Improving a minibinder against dUTP diphosphatase

The target is dUTP diphosphatase.

Target sequence: MELKVKKLVPEAVLPQKNHITDSGFDLYSVEDRTLRTGERTCIRTGIACMFPQGFGGEIRGRSGLTTKTGLMVLQGTIDSDYRGELLVIVHNLGEEYTIHKGDRIAQLIIEKIYPFSVVECEDFSTETTRGTNGFGSSGK

Starting binder sequence: GRPERNKRRLNRLLRARRAGESIEDPEEFFEAFEEVIRAHPQLSEQEKAQLLRHLRENRAEKRRELREPAR

The predicted pose of the binder on its target:
């Protein structure tokens, strides 16, 4: 199964996995951007994706970036039919930092989308041990 | 005050890490970062919760790395 990727500029780097077992593809900046303390902005990747039918994406931060730089990547949902540039939203909680062209700044997780319909009901047919406690969010 | 002290401590630790120094006490780093997030004057409570969850995941991963030497 293939992820089709379009470079919007020649210098864009295609999403990459370091290991076949990694859950996400690395995303790279195509720009130099200096972020002041407290600044929130979008960083360009220079790519657009076409997900396979029934799939979408999620942009997440990389596990070590925040602890080295103080930059937080804000999680973003990429809808299955989105064809625009992937943008990475960053919020700088540390000192001034410069992202350089070619830096790995986030990861893309590809997720299957299940076509659930929402149906209102008055009662559930079976009570569970969890009951009304601790509903988790587990959507795609 | 304490928010400014924690912010300065965090920035010192970040600068040391970027210069190639080991973080002598990783828990000190995570504690400082959490306090900066919690005391941040411009983040909403929802934004703080998101950032703290992300930081806790990184902290848990770092603890596992320190407990599981090569075998």
């Amino acid at each position: 199964m293939e992820l089709k990727v379009k470079k919007l500029v020649p210098e864009a780097v295609l999403p990459q996995k370091n290991h076949i077992t990694d859950s996400g593809f690395d995303l790279y900046s195509v720009e130099d951007r200096t972020l002041r303390t407290g600044e929130r902005t979008c960083i360009r990747t220079g790519i657009a994706c076409m997900f396979p039918q029934g799939f979408g994406g999620e942009i997440r931060g990389r596990s070590g970036l925040t602890t080295k730089t103080g930059l937080m990547v804000l999680q973003g949902t990429i809808d299955s039919d989105y064809r625009g540039e992937l943008l990475v939203i960053v919020h700088n909680l540390g000192e001034e930092y410069t992202i350089h062209k070619g830096d790995r700044i986030a990861q893309l997780i590809i997720e299957k989308i299940y076509p659930f319909s929402v149906v209102e009901c008055e009662d559930f047919s079976t009570e569970t041990t969890r009951g009304t406690n601790g509903f988790g969010s587990s959507g795609k | 005050g304490r928010p400014e002290r924690n912010k300065r401590r965090l920035n010192r630790l970040l600068r040391a890490r970027r210069a190639g120094e080991s973080i002598e006490d990783p828990e000190e780093f995570f504690e400082a970062f959490e306090e900066v997030i919690r005391a941040h004057p411009q983040l909403s409570e929802q934004e703080k919760a998101q950032l703290l969850r992300h930081l806790r995941e990184n902290r848990a991963e770092k603890r596992r790395e320190l407990r599981e030497p090569a075998r």

All structures and binding effects described here are computed predictions, not measurements.

Step 1 applies the substitution R15V to the first helix of the starting binder, which serves as the baseline. That design has no reliably modelled position on the target, so no contacts can be assigned to R15. Compared with the baseline, the binder carrying R15V shows a loss of predicted affinity. The variant cannot be placed reliably either, leaving no structural explanation, and R15 stays.

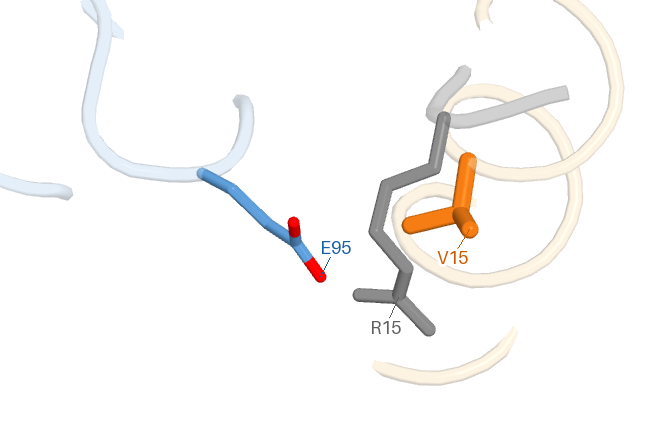
R15V near target E95, with the old side chain in gray, the new one in orange and the target in blue. Here and below, any dashes link polar atoms that lie close in one sampled model; the text follows the consensus of the predictions, so the two can differ.

Step 2 makes K62M in the third helix, where the partners of K62 are likewise unknown. With this substitution, the binder is predicted to bind far more strongly. It now adopts a defined pose in which M62 rests against target S63, T66 and T67. A flexible, uncharged side chain probably suits the threonine methyl groups on this target helix better than a charged lysine does. K62M enters the baseline.

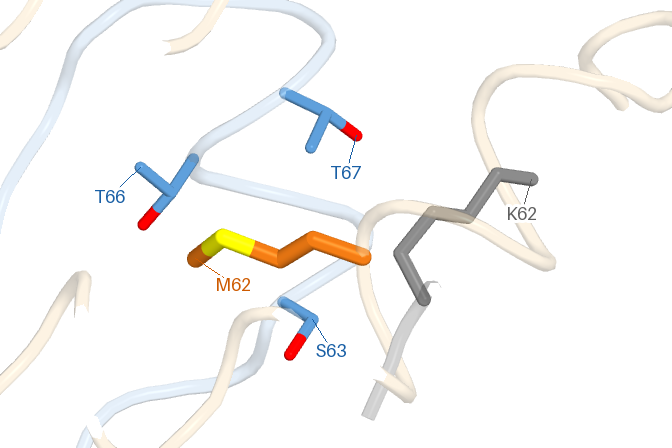
K62M beside target S63, T66 and T67, with the old binder laid onto the new pose.

Step 3 tries H54F in the third helix, where H54 lies against target M72. With the baseline as reference, predicted affinity increases. F54 keeps that contact and reaches target G61 and T66, while binder H40 and E47 pick up target L93 and L74, respectively. The larger, nonpolar ring likely covers this patch more completely. H54F is carried forward.

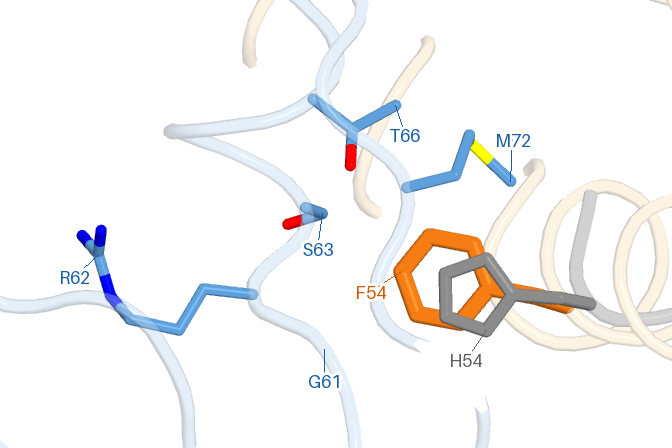
H54F with target G61, R62, S63, T66 and M72.

Step 4 brings R17Q to the first helix, where R17 leans on target T67. With it applied, modelled binding is roughly maintained. Q17 contacts target T67 and K68, which suggests that a neutral side chain can do this job as well as a positive one. The baseline keeps R17.

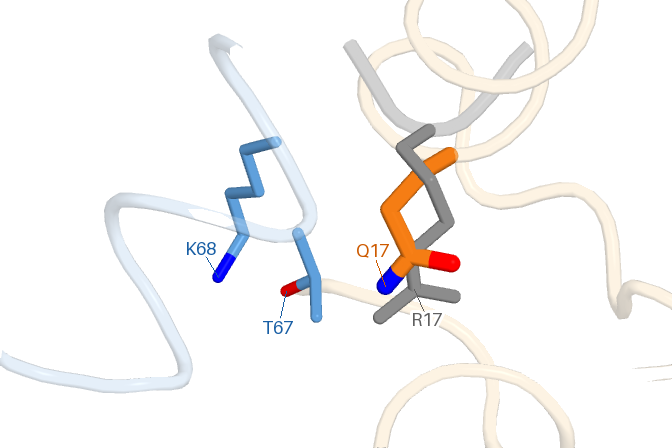
R17Q next to target T67 and K68.

Step 5 makes L14V in the first helix, where L14 sits against target K68, T69 and G70. Introduced into the binder, it gives a lower predicted affinity. V14 retains only target T69, and binder R18 loses its salt bridge to target E95 while gaining contact with target Y97. Valine seems too short to span the end of the target helix, and L14 stays.

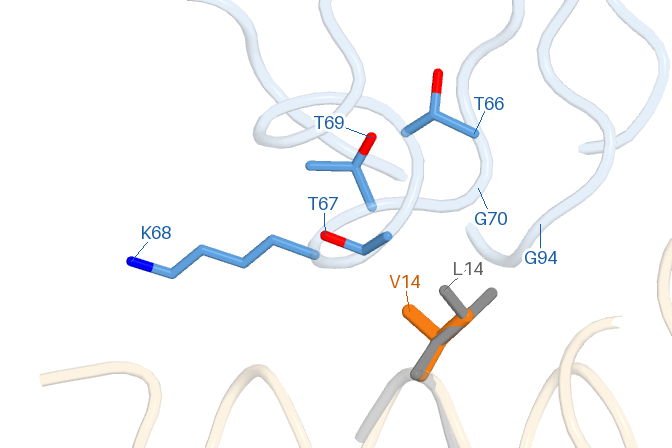
L14V with target T66 through G70 and G94.

Step 6 tries V36K in the second helix, where V36 only grazes target L93. Relative to the baseline, the variant shows a drop in computed affinity. K36 forms a hydrogen bond to the backbone of target L93, but that may not repay the cost of placing a charge beside a nonpolar side chain. The substitution is set aside.

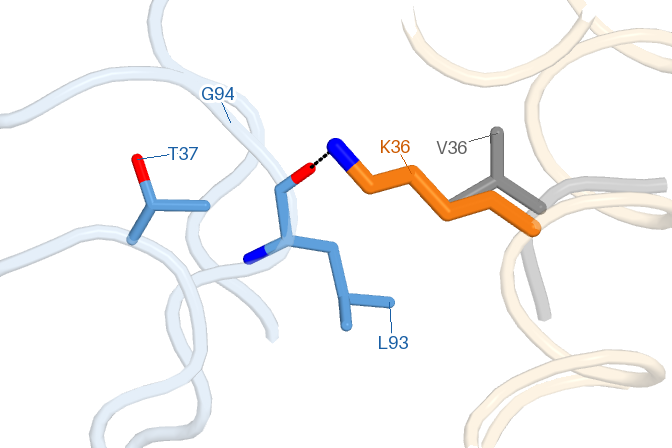
V36K near target T37, L93 and G94.

Step 7 applies E65D in the third helix, where E65 makes a hydrogen bond to target S63. The edited binder is expected to bind about as strongly as before. The shorter D65 has no consistent contact with the target, so the hydrogen bond probably adds little, as is common where water can take a partner's place. E65 remains.

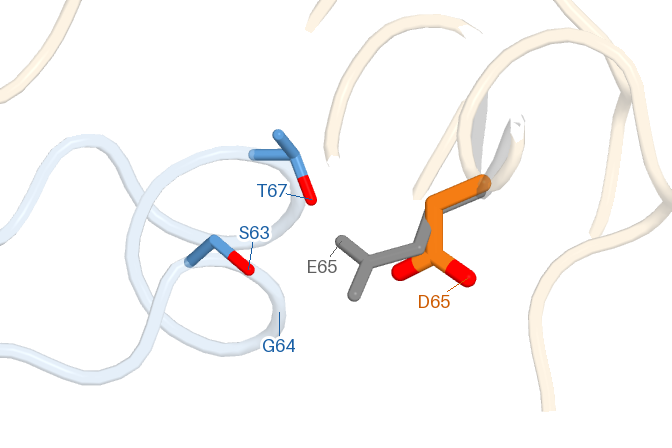
E65D with target S63, G64 and T67.

Step 8 makes L51I in the third helix, where L51 contacts target M72 and L74. Against the baseline, predicted affinity decreases. I51 meets the same residues, but binder F33, H40 and E47 lose their packing against target M72, L93 and L74, respectively. Isoleucine branches close to the backbone, which may fit the helix less well and shift the surrounding interface. The baseline is unchanged.

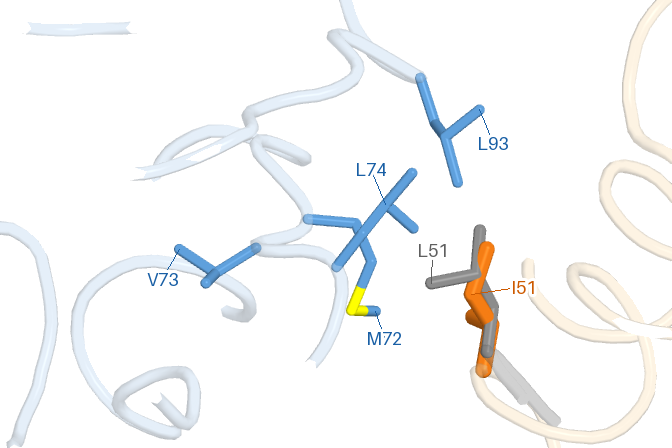
L51I among target M72, V73, L74 and L93.

Step 9 tries L66I further along that helix, where L66 rests on target T67. With it applied, modelled binding is reduced. I66 still touches target T67, while binder H40 loses target L93. Branching near the backbone may again be unfavorable, though the local contacts do not explain the loss. L66 is kept.

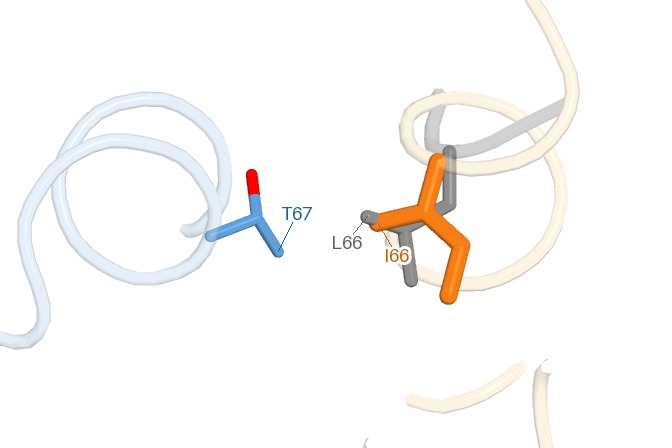
L66I beside target T67.

Step 10 applies R71S at the binder's C-terminus, where R71 has only a glancing contact with target K68. The substitution leaves predicted affinity essentially conserved. S71 is just as loosely engaged, suggesting that this tail contributes little. The baseline retains R71.

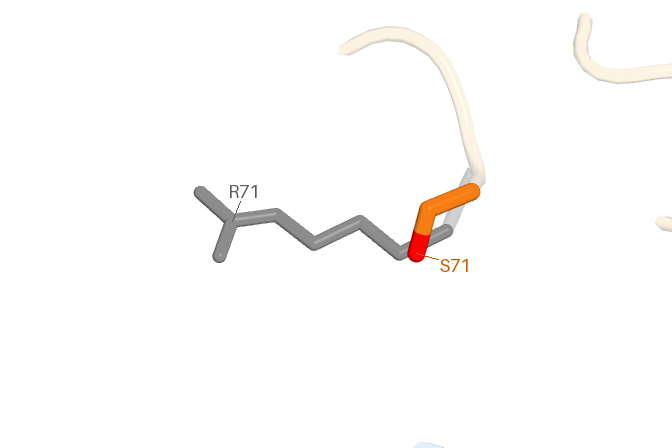
R71S, with no target residue close enough to be drawn.

Step 11 makes L51A, replacing the leucine that lies against target M72 and L74. Compared with the baseline, the binder carrying L51A shows a gain in predicted affinity. A51 still contacts both residues. Binder R18 gains target Y97 and binder L43 gains target L93, although the salt bridge from binder E47 to target R40 disappears. Alanine strongly favors a helix and may let neighboring side chains settle better onto the target. L51A joins the baseline.

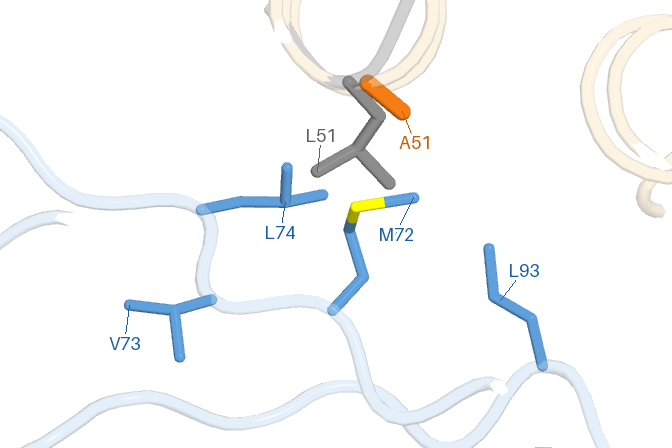
L51A among target M72, V73, L74 and L93.

Step 12 tries Q42H in the loop between the second and third helices, where Q42 brushes target G38. With this substitution, the binder is predicted to bind about as strongly. H42 finds no lasting partner, so there was probably little to lose at this position. Q42 stays.

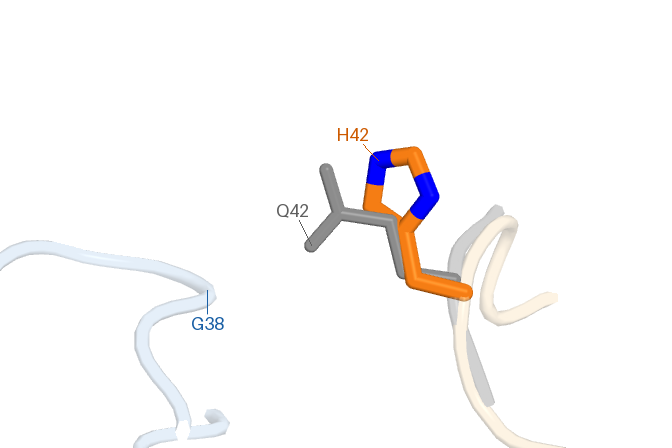
Q42H near target G38.

Step 13 applies E61Y in the third helix, where E61 only skims target S63. With the baseline as reference, computed affinity is roughly maintained. Y61 lies against target S63, and binder E47 regains its salt bridge to target R40. These additions apparently bring little net benefit, and the substitution is not adopted.

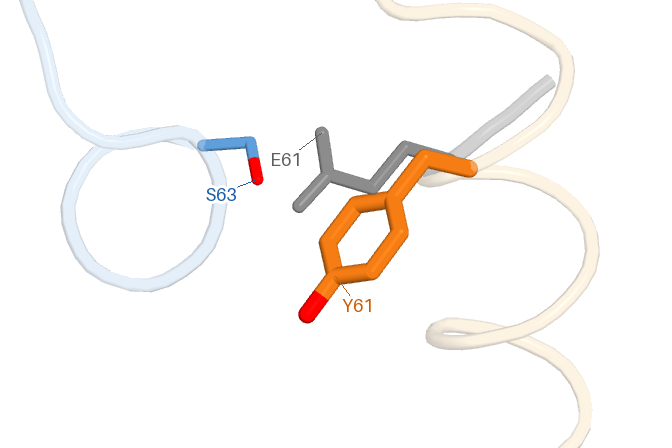
E61Y beside target S63.

Step 14 makes L10E in the first helix, where L10 has a marginal contact with target L93. With it applied, modelled binding is sharply reduced. E10 just reaches target L93 and G94. New hydrogen bonds run from binder K7 to the backbone of target L93 and from binder R18 to the backbones of target T69 and E96, but R18 loses its salt bridge to target E95. The new negative charge may disturb that pairing, or the leucine may be needed to support the binder's own fold. L10 is kept.

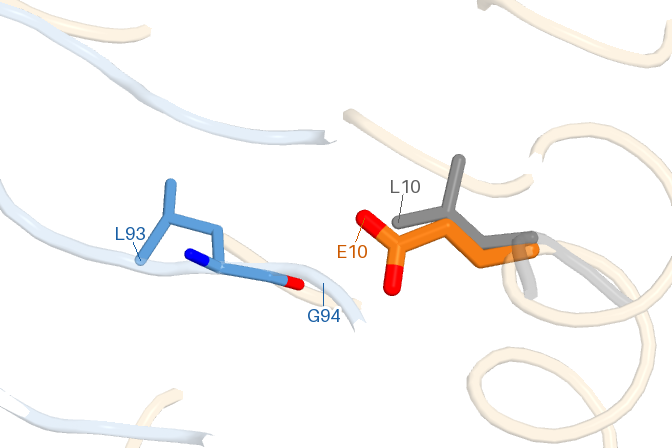
L10E with target L93 and G94.

Step 15 tries R71M, replacing the terminal arginine that grazes target K68. Introduced into the binder, it gives about the same predicted affinity. M71 also scarcely reaches target K68, and the salt bridge from binder E47 to target R40 reappears, again without evident benefit. The tail seems indifferent to the side chains tried, and R71 remains.

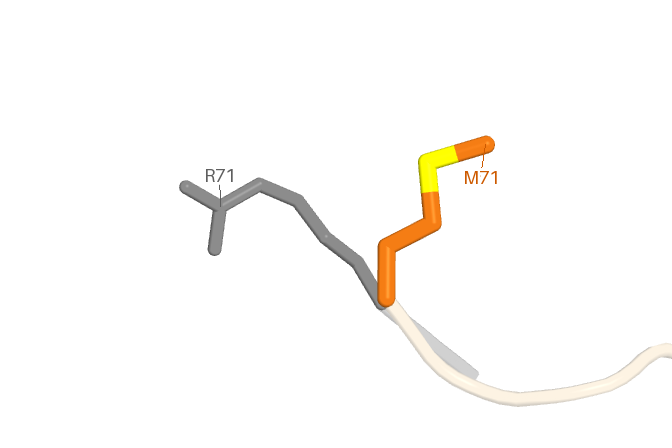
R71M, with no target residue near enough to be shown.

Step 16 applies L14R, where L14 in the current baseline contacts target T67, K68, T69 and G70. Relative to the baseline, the variant shows a large loss of predicted affinity. R14 keeps target K68, T69 and G70 but not T67. Binder R18 also loses target Y97, and binder F33 loses target G70 and M72. A long, charged side chain probably fits this snug site poorly and displaces its neighbors. Together with the valine result, this suggests that both the shape and the nonpolar character of leucine matter, and L14 stays.

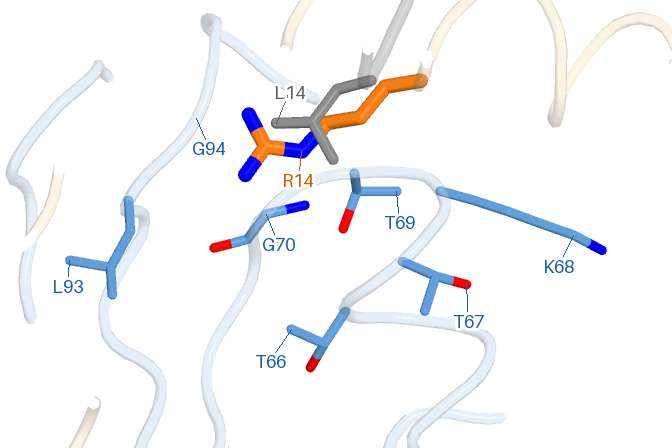
L14R with target T66 through G70, L93 and G94.

Step 17 makes Q42R, replacing the loop glutamine that lightly touches target G38. The edited binder is expected to bind about as strongly as the baseline. R42 only brushes target T37 and G38, consistent with a position at the rim of the interface. Q42 is retained.

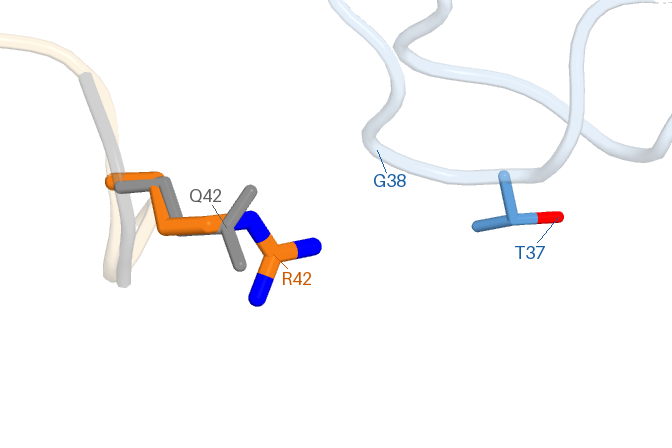
Q42R near target T37 and G38.

Step 18 tries A51M, where A51 sits against target M72 and L74. Against the baseline, predicted affinity is about maintained. M51 contacts target M72 and H91. Binder I37 and Q50 gain packing against target L93 and Q75, respectively, while binder L43 loses target L93 and binder L55 loses target M72. Small size alone therefore cannot explain the advantage of alanine over leucine and isoleucine. Alanine and methionine are both unbranched and comfortable in a helix, which may be what this position prefers. The baseline keeps A51.

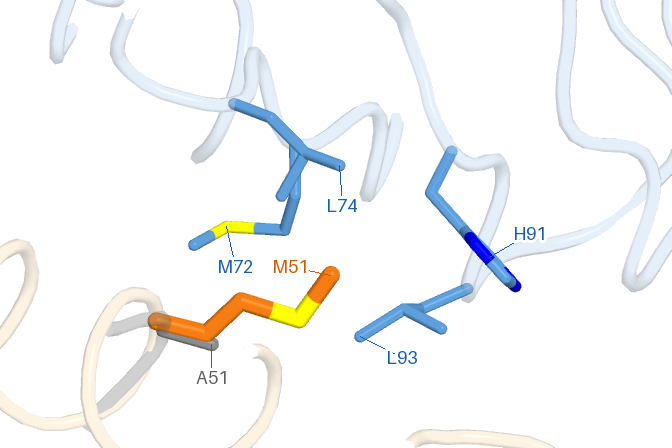
A51M among target M72, L74, H91 and L93.

The best design overall carries L51A+H54F+K62M. It has a confidently modelled interface and is predicted to bind far more strongly than the starting binder.

Final binder sequence: GRPERNKRRLNRLLRARRAGESIEDPEEFFEAFEEVIRAHPQLSEQEKAQALRFLRENRAEMRRELREPAR

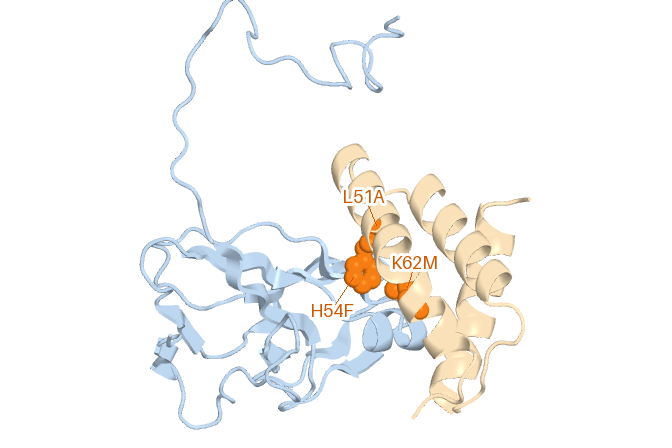
The final complex, with the target in pale blue, the binder in pale orange and the side chains changed by L51A+H54F+K62M as orange spheres.

The predictions favor a binder that lays nonpolar side chains across the target helix from S63 to T69 and the neighboring surface of M72, L74 and L93. On the binder's third helix, this means methionine at 62 against the target threonines, phenylalanine at 54 against target G61, T66 and M72, leucine at 66, and an unbranched residue, alanine or methionine, at 51. On the first helix, leucine is favored at 14, and also at 10 despite its slight direct contact. Binder F29, F33, H40, L43 and L55 extend the modelled packing, although no substitution tests them.

Among the polar contacts, the predictions support keeping binder R15 and R18, which form salt bridges with target E95 in the final design, though the evidence for R18 is indirect. Binder positions 17, 42, 61, 65 and 71 tolerate the substitutions tried without gaining from them. The changes to avoid are glutamate at binder position 10, arginine at 14, lysine at 36, and side chains branched near the backbone at 14, 15, 51 and 66. On this target, well-fitted nonpolar packing is predicted to count for more than an added hydrogen bond or salt bridge at the rim.